# Designing a nanobody against a Sel1 repeat family protein

Target, a Sel1 repeat family protein: MILHKIEQIVYAWLPLFDSTRQGRQNALSEVQAEYAQGQYYEKLALEHHQTFERLHAYQPTSENNPAIQDKRNAVWNFLSAALKGHRDSQYKLGLCYLNGELGLDKNYTHAQEWLEKAAKQGHPEAIKTLMYSYSQIAF

Starting nanobody (both chains are numbered sequentially): QVQLVESGGALVQPGGSLRLSCAASGFALSKYLMRWYRQAPGKEREWVAGMTRSGSIKSYEDSVKGRFTISRDDARNTVYLQMNSLKPEDTAVYYCNVIEDRIYWGQGTQVTVSS

The two are predicted to dock like this:
Amino acid sequence: MILHKIEQIVYAWLPLFDSTRQGRQNALSEVQAEYAQGQYYEKLALEHHQTFERLHAYQPTSENNPAIQDKRNAVWNFLSAALKGHRDSQYKLGLCYLNGELGLDKNYTHAQEWLEKAAKQGHPEAIKTLMYSYSQIAF
Amino acid sequence: QVQLVESGGALVQPGGSLRLSCAASGFALSKYLMRWYRQAPGKEREWVAGMTRSGSIKSYEDSVKGRFTISRDDARNTVYLQMNSLKPEDTAVYYCNVIEDRIYWGQGTQVTVSS
């Protein structure tokens, strides 16, 4: 739900940033950097989760888990790159919706949408995931 | 309210052809990923073919490539599996499914390839 609004905001801004060939080349470089930044925040989320669990293993706490913000930052970067057409980000986002990762609720409709986009760009695992991944869920 | 009904299964000789149908009600086929699976006696259910909801990607398991074709008729709200050059190892119950927020299955149709 919240991520859907972020998608709308990102796409509203895209036309304002690129009107030239040099701008398109900069956008592609920006997209690669966004994917890398998403991976960075995903790793950070894991590290912060492990630290938070160790520090609070025996006590309830009202302290915010910093991994939650890291997951949001990871999703934001993957989503921004995916909306700009980045194939590996589209695949990653599809997996996150499929499995309920990085704080996203499972959503098979969104997963299919992103996986199909990655598959159209030739992502080899995206077709397998579309065709096989649901066979294990509802038998 | 989603329903899938498979039909067209029969006894056929090796080398023969069959067309399976999967008629859908309660939804429009063009909005969902459609897949065919089969289950041979004593084996796990296995994927056979699939078509994305846009129709832009059709994919097949290696042993059926070139022999089976998935297609869709939106006016009849039906997906098809055309099976040519049938072999005894194609003997199975064939199922279709649709993926929406969950997986919905049909009841299956029996295909038997035997002399």

All structures here are predictions, and every effect on binding is computed from the modelled interface rather than measured.

1. With the starting nanobody as the reference, meaning the best design so far, what does G50A+S54Q+S56D do in CDR2? It gives a poorer predicted binder, and the edits are dropped. They add a methyl group, a longer amide and a negative charge to the loop. Neither design can be placed reliably on the target, so contacts cannot explain the difference.

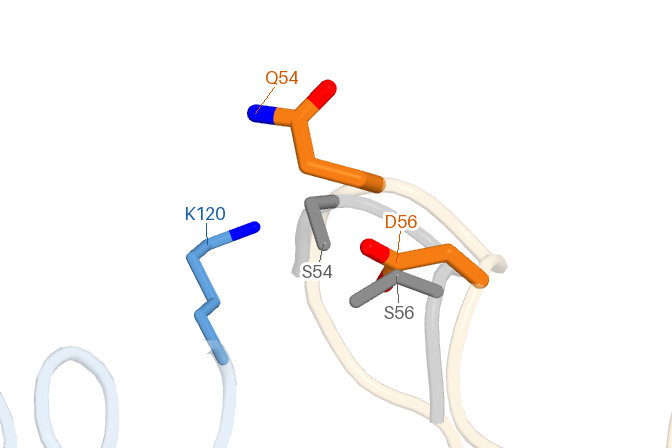
S54Q+S56D near target K120, with the old binder laid onto the new pose; old side chains are gray, new ones orange and target residues blue. Dashes in these pictures mark polar contacts in a single prediction; the text follows the consensus of the predictions, so the two can differ.

2. How does G50K+S54T+S56N fare at the same positions? The modelled interface deteriorates, leaving the starting design as the reference. A long, positively charged lysine replaces glycine, and both serines become somewhat larger polar residues. The binding mode is uncertain before and after, so the cause remains open.

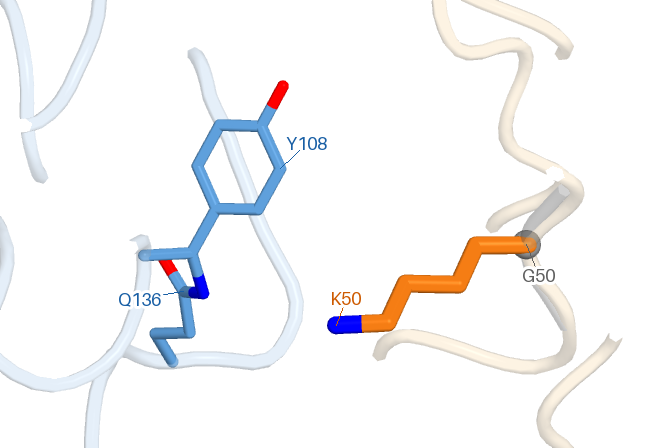
G50K with target Y108 and Q136, the old binder laid onto the new pose.

3. What follows from T52I+R53T+I57V, also in CDR2? The modelled interface improves, and this variant becomes the reference. The previously uncertain placement gives way to a defined pose against helical residues of the target. Binder I52 rests against target E116 and K120, T53 hydrogen-bonds to target E116 through both backbone and side chain, and V57 meets target I127. Isoleucine plausibly suits the hydrocarbon stems of those charged residues, while threonine offers a hydroxyl to the carboxylate. The credit belongs to the edits as a group.

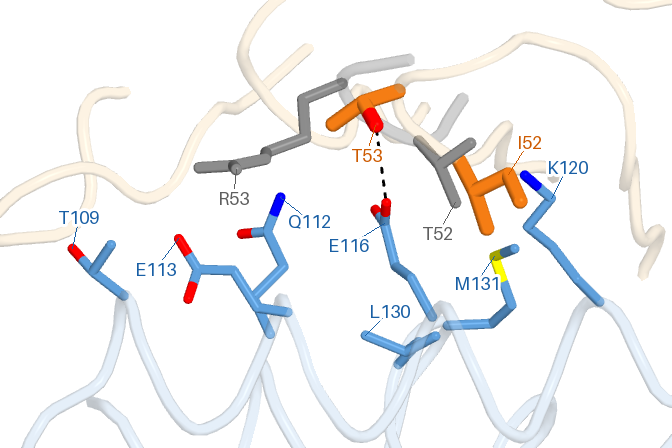
T52I+R53T among target residues including Q112, E116, K120 and L130.

4. What is the effect of S56W alone in CDR2? The variant is a far poorer predicted binder and is set aside. Binder S56 only grazes target K120, yet with tryptophan there the nanobody has no dependable placement. The large indole ring may be hard to accommodate at this edge of the interface.

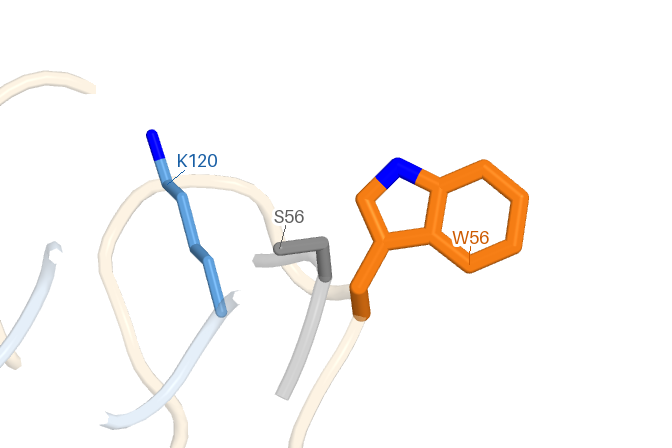
S56W beside target K120.

5. How does the design respond to S54P+S56G+I103T, spanning CDR2 and CDR3? Its modelled interface deteriorates sharply, so the reference stands. Before the edits, both binder serines brush target K120 and binder I103 lies against target A138 and F139. Afterwards the pose is uncertain. Proline restricts the backbone, glycine loosens it and threonine offers less nonpolar surface, and any of these could contribute.

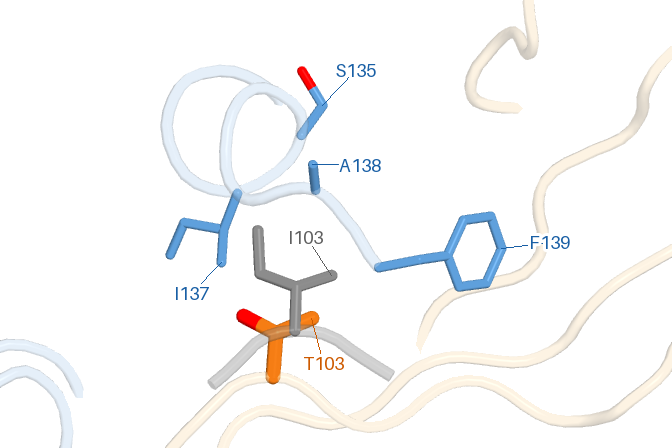
I103T with target S135, I137, A138 and F139.

6. What happens when R35Y+M51Y puts tyrosines in CDR1 and CDR2? A much poorer predicted binder results, and neither edit is kept. In the reference, binder R35 hydrogen-bonds to the backbone of target L130 and leans on target M131, which binder M51 touches lightly. The variant has no reliable pose. Tyrosine lacks arginine's flexible reach toward a backbone carbonyl, but this pair cannot show whether R35Y is to blame.

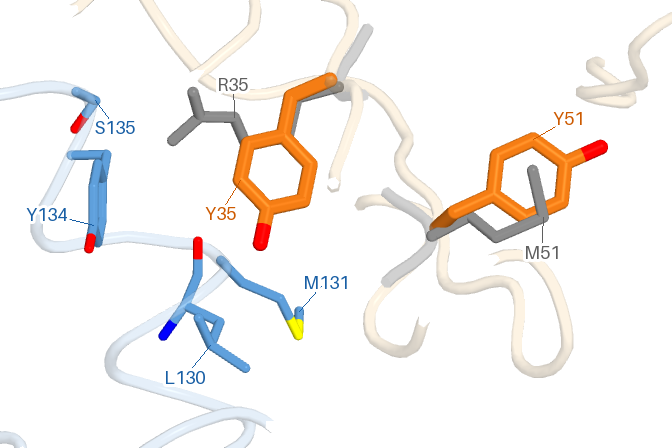
R35Y+M51Y near target L130, M131, Y134 and S135.

7. What does M51Y do by itself? The modelled interface deteriorates severely, and the edit is discarded. A faint contact between binder M51 and target M131 gives way to an uncertain placement of the whole nanobody. M51Y is therefore enough to cause a large loss, perhaps because a rigid ring fits badly where flexible methionine sat. The separate effect of R35Y remains unknown.

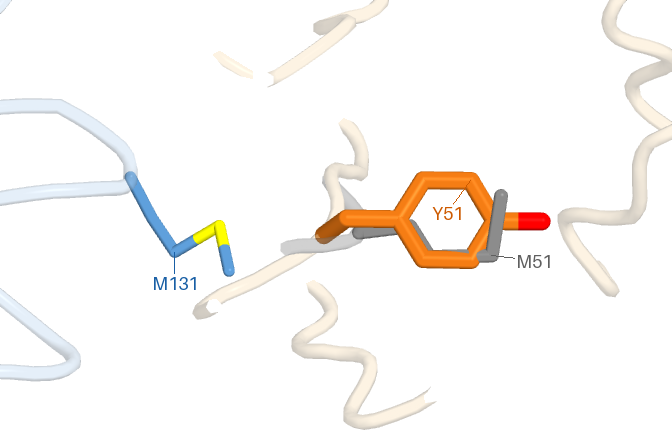
M51Y beside target M131, with the variant laid onto the earlier design's pose.

8. Does Y32G+I103L, in CDR1 and CDR3, change the prediction? The modelled interface is about as good as before, and the reference is retained. Binder Y32 only skims target Q112, and glycine makes no consistent contact in its place. Binder L103 still meets target F139, though it gives up isoleucine's packing against A138. This suggests that neither the tyrosine ring nor the exact shape of the isoleucine is essential.

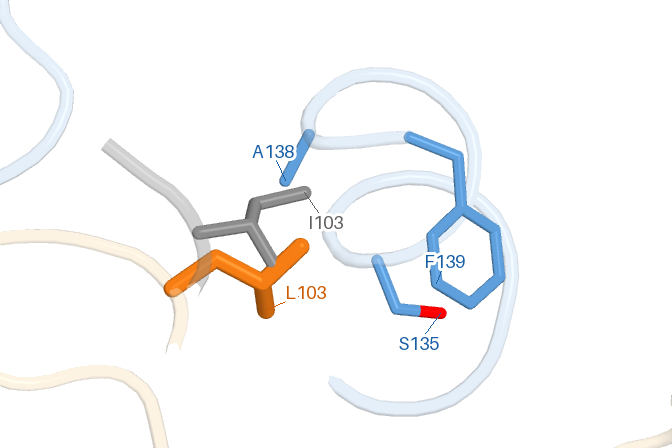
I103L with target S135, A138 and F139.

9. What comes of E100G in CDR3? The variant is a better predicted binder and takes over as the reference. A glancing contact from binder E100 to target T109 is exchanged for an equally light one from G100 to target Q112, which hardly explains the gain. Removing a poorly partnered charge or freeing the loop's backbone might help.

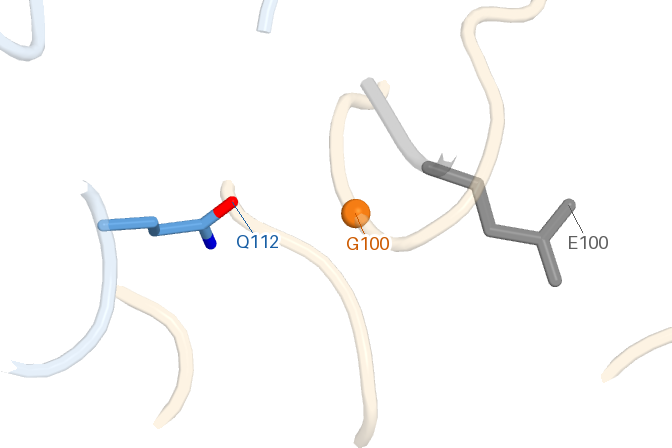
E100G next to target Q112.

10. How does M51R+S59Y in CDR2 compare with the reference? It is a far poorer predicted binder, so both edits are left behind. Binder S59 sits against target M131 and binder M51 just reaches it, whereas the variant cannot be positioned with confidence. Extra bulk and charge may disturb the fit around this nonpolar target residue. That would agree with M51Y, although neither edit is isolated here.

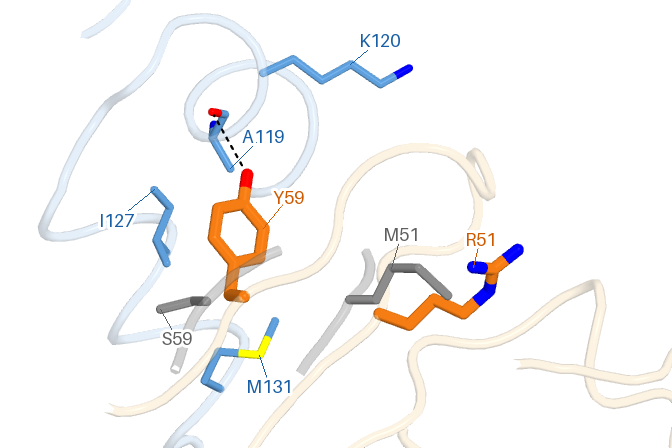
M51R+S59Y with target A119, K120, I127 and M131.

11. What does I99V+I103E bring to CDR3? The modelled interface improves, and both edits enter the reference. Binder V99 keeps isoleucine's contact with target Y134 and adds a backbone hydrogen bond to target Q112. Where I103 rested on target A138, E103 lies against target S135, hydrogen-bonds to it and also bonds to the backbone of Q136 and I137.

   Elsewhere, binder R35 gains a hydrogen bond to the backbone of target Y134, and the backbone of binder G100 gains one to target Q136. A carboxylate can accept bonds from hydroxyl and backbone NH groups, which probably suits this target loop, though the two edits share the credit.

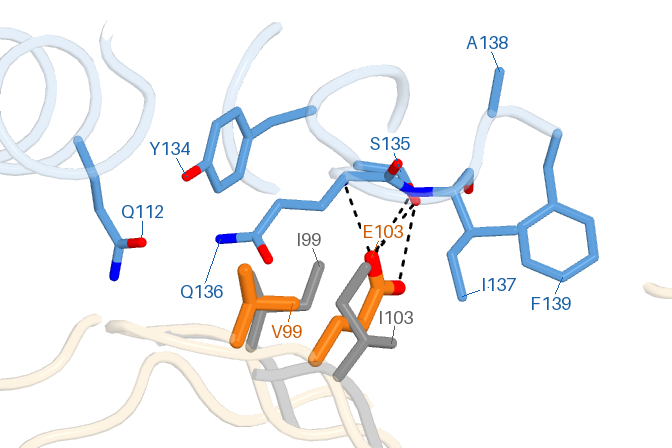
I99V+I103E with target Q112 and the stretch from Y134 to F139.

12. Where does L33M+S54V, in CDR1 and CDR2, lead? To a much poorer predicted binder, which is not carried forward. In the reference, binder L33 nestles against target L130 and M131, while binder S54 lightly touches target E116 and K120. The edits leave no trustworthy pose. Methionine may fit the nonpolar patch less well than branched leucine, or valine may be unsuited to charged neighbours.

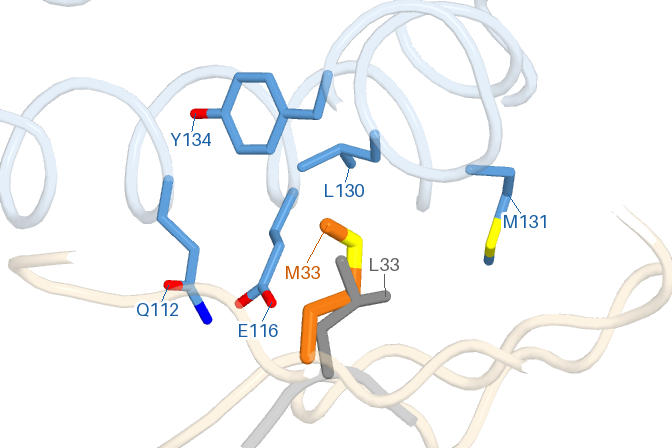
L33M among target Q112, E116, L130, M131 and Y134.

13. What is the result of S54D+R102G, in CDR2 and CDR3? This variant is a better predicted binder and becomes the reference. Binder D54 turns serine's marginal contact with target K120 into a salt bridge. Binder G102 makes a backbone hydrogen bond to target Q136, which arginine only brushed. Charge pairing in one loop and backbone freedom in the other are both plausible contributors, and their shares cannot be separated.

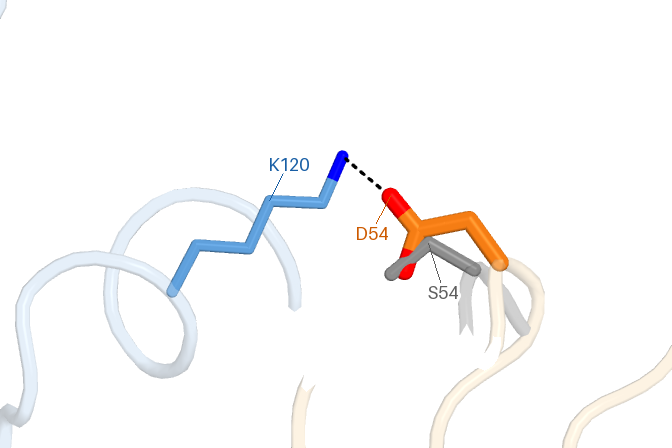
S54D beside target K120.

14. How does R35F+G50S+T53L, across CDR1 and CDR2, affect the complex? The modelled interface deteriorates greatly, and the reference is unchanged. Beforehand, binder R35 bonds to the backbone of target L130 and Y134, G50 grazes target M131, and T53 bonds to target E116. The variant's placement is unresolved. Phenylalanine and leucine side chains cannot supply those hydrogen bonds, a likely cost, and serine may also crowd position 50.

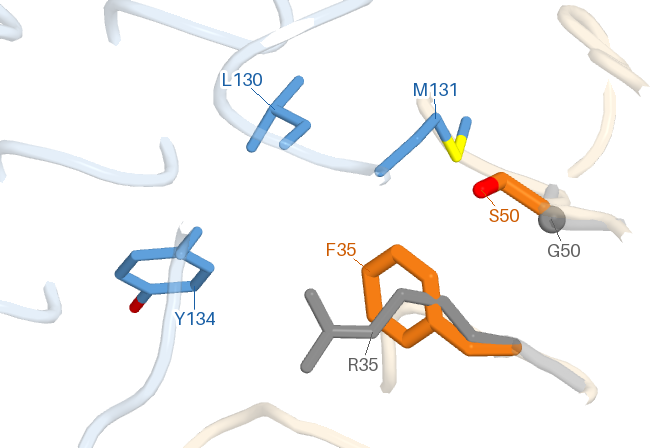
R35F+G50S near target L130, M131 and Y134, with the variant laid onto the earlier design's pose.

15. What happens when G50I+G102H gives side chains to glycines in CDR2 and CDR3? The design becomes a far poorer predicted binder, so the glycines stay. Binder I50 presses against target I127, L130 and M131, where G50 scarcely reached M131, but H102 loses the backbone bond to target Q136. Binder R35 and S59 both lose their packing against target M131, and R35 trades its bond to the target backbone at Y134 for one at S133. The added nonpolar contact seems unable to offset these disruptions.

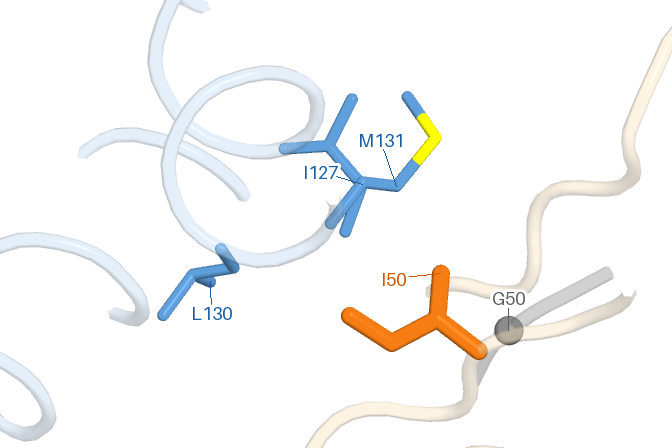
G50I with target I127, L130 and M131.

16. How does G100P in CDR3 turn out? The modelled interface deteriorates, and the reference keeps G100. Glycine's backbone hydrogen bond to target Q136 is replaced by a faint contact with target T109. Binder V99 loses its bond to target Q112 and its packing against Q136. Binder R35 shifts from the backbone of target Y134 to that of M131, and both it and binder Y37 gain contacts with target S135. Proline, rigid and lacking a backbone NH, probably forces a less favorable loop shape.

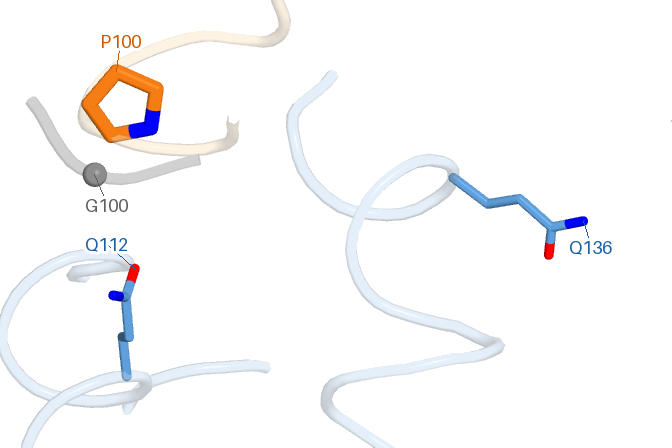
G100P near target Q112 and Q136.

17. What does I52K do in CDR2? It yields a much poorer predicted binder and is rejected. Binder I52 lies against both E116 and K120 of the target, and with lysine no convincing pose emerges. Although lysine could in principle pair with E116, it may be repelled by K120, and it lacks isoleucine's compact nonpolar shape.

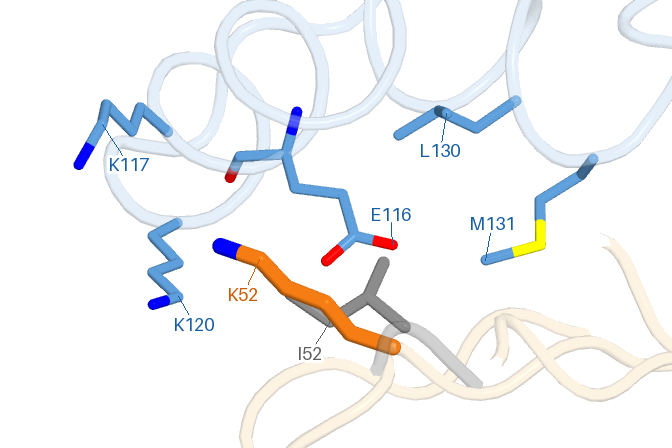
I52K near target E116, K117 and K120, with the variant laid onto the earlier design's pose.

18. What is the outcome of T53R+D101G+G102R, in CDR2 and CDR3? The modelled interface deteriorates steeply, and the reference holds. Binder R53 forms a salt bridge with target E116 in place of threonine's hydrogen bonds. Binder G101 skims target Q112 and I137 through F139, where D101 had no lasting contact, and R102 meets target F139 instead of bonding to Q136.

    Binder V99 and G100 also lose their hold on target Q136, and E103 loses its side-chain bond to target S135. The salt bridge, even with new contacts from binder L33 and R35 to target M131, apparently cannot make up for the weakened network.

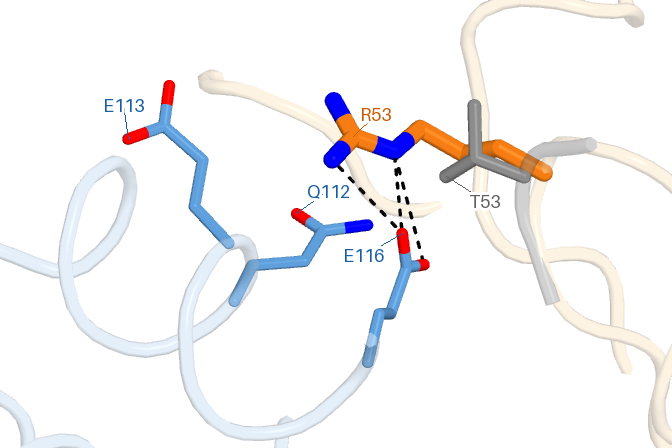
T53R with target Q112, E113 and E116.

The best design overall is variant 13, which carries T52I+R53T+S54D+I57V+I99V+E100G+R102G+I103E. It is a far better predicted binder than the starting nanobody, although its interface is modelled with only moderate confidence.

Final sequence: QVQLVESGGALVQPGGSLRLSCAASGFALSKYLMRWYRQAPGKEREWVAGMITDGSVKSYEDSVKGRFTISRDDARNTVYLQMNSLKPEDTAVYYCNVVGDGEYWGQGTQVTVSS

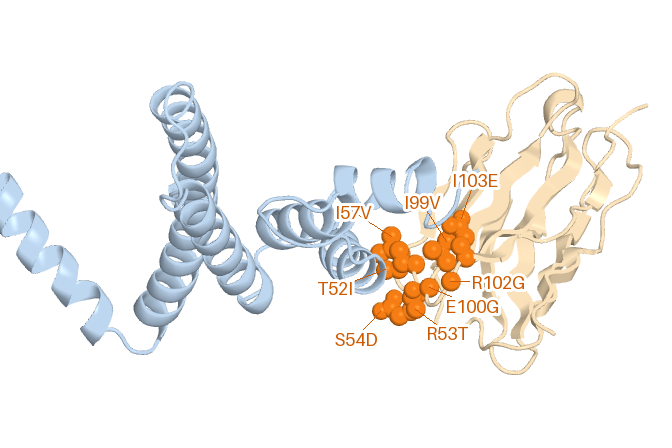
The whole final complex, with the target pale blue, the binder pale orange and side chains that differ from the start as orange spheres.

Against the target's helical E116 and K120, the predictions favor a CDR2 with branched, nonpolar I52, a small hydrogen-bonding T53 and an acidic D54, alongside V57 spanning target K120 and I127. Around target L130, M131 and Y132, packing comes from binder L33, R35, S59 and framework W47, while R35 and framework Y37 bond to the target backbone. These last roles rest on modelled contacts, since none of those residues was edited alone.

Along the target loop from Y134 to I137, the predictions favor a CDR3 with compact V99, glycines at 100 and 102 that bond through their backbones, and a hydrogen-bond acceptor in E103. They disfavor tyrosine at binder position 51, lysine at 52, tryptophan at 56 and proline at 100. Combined edits also argue, less directly, against adding bulk near target M131 or placing large side chains at binder position 102.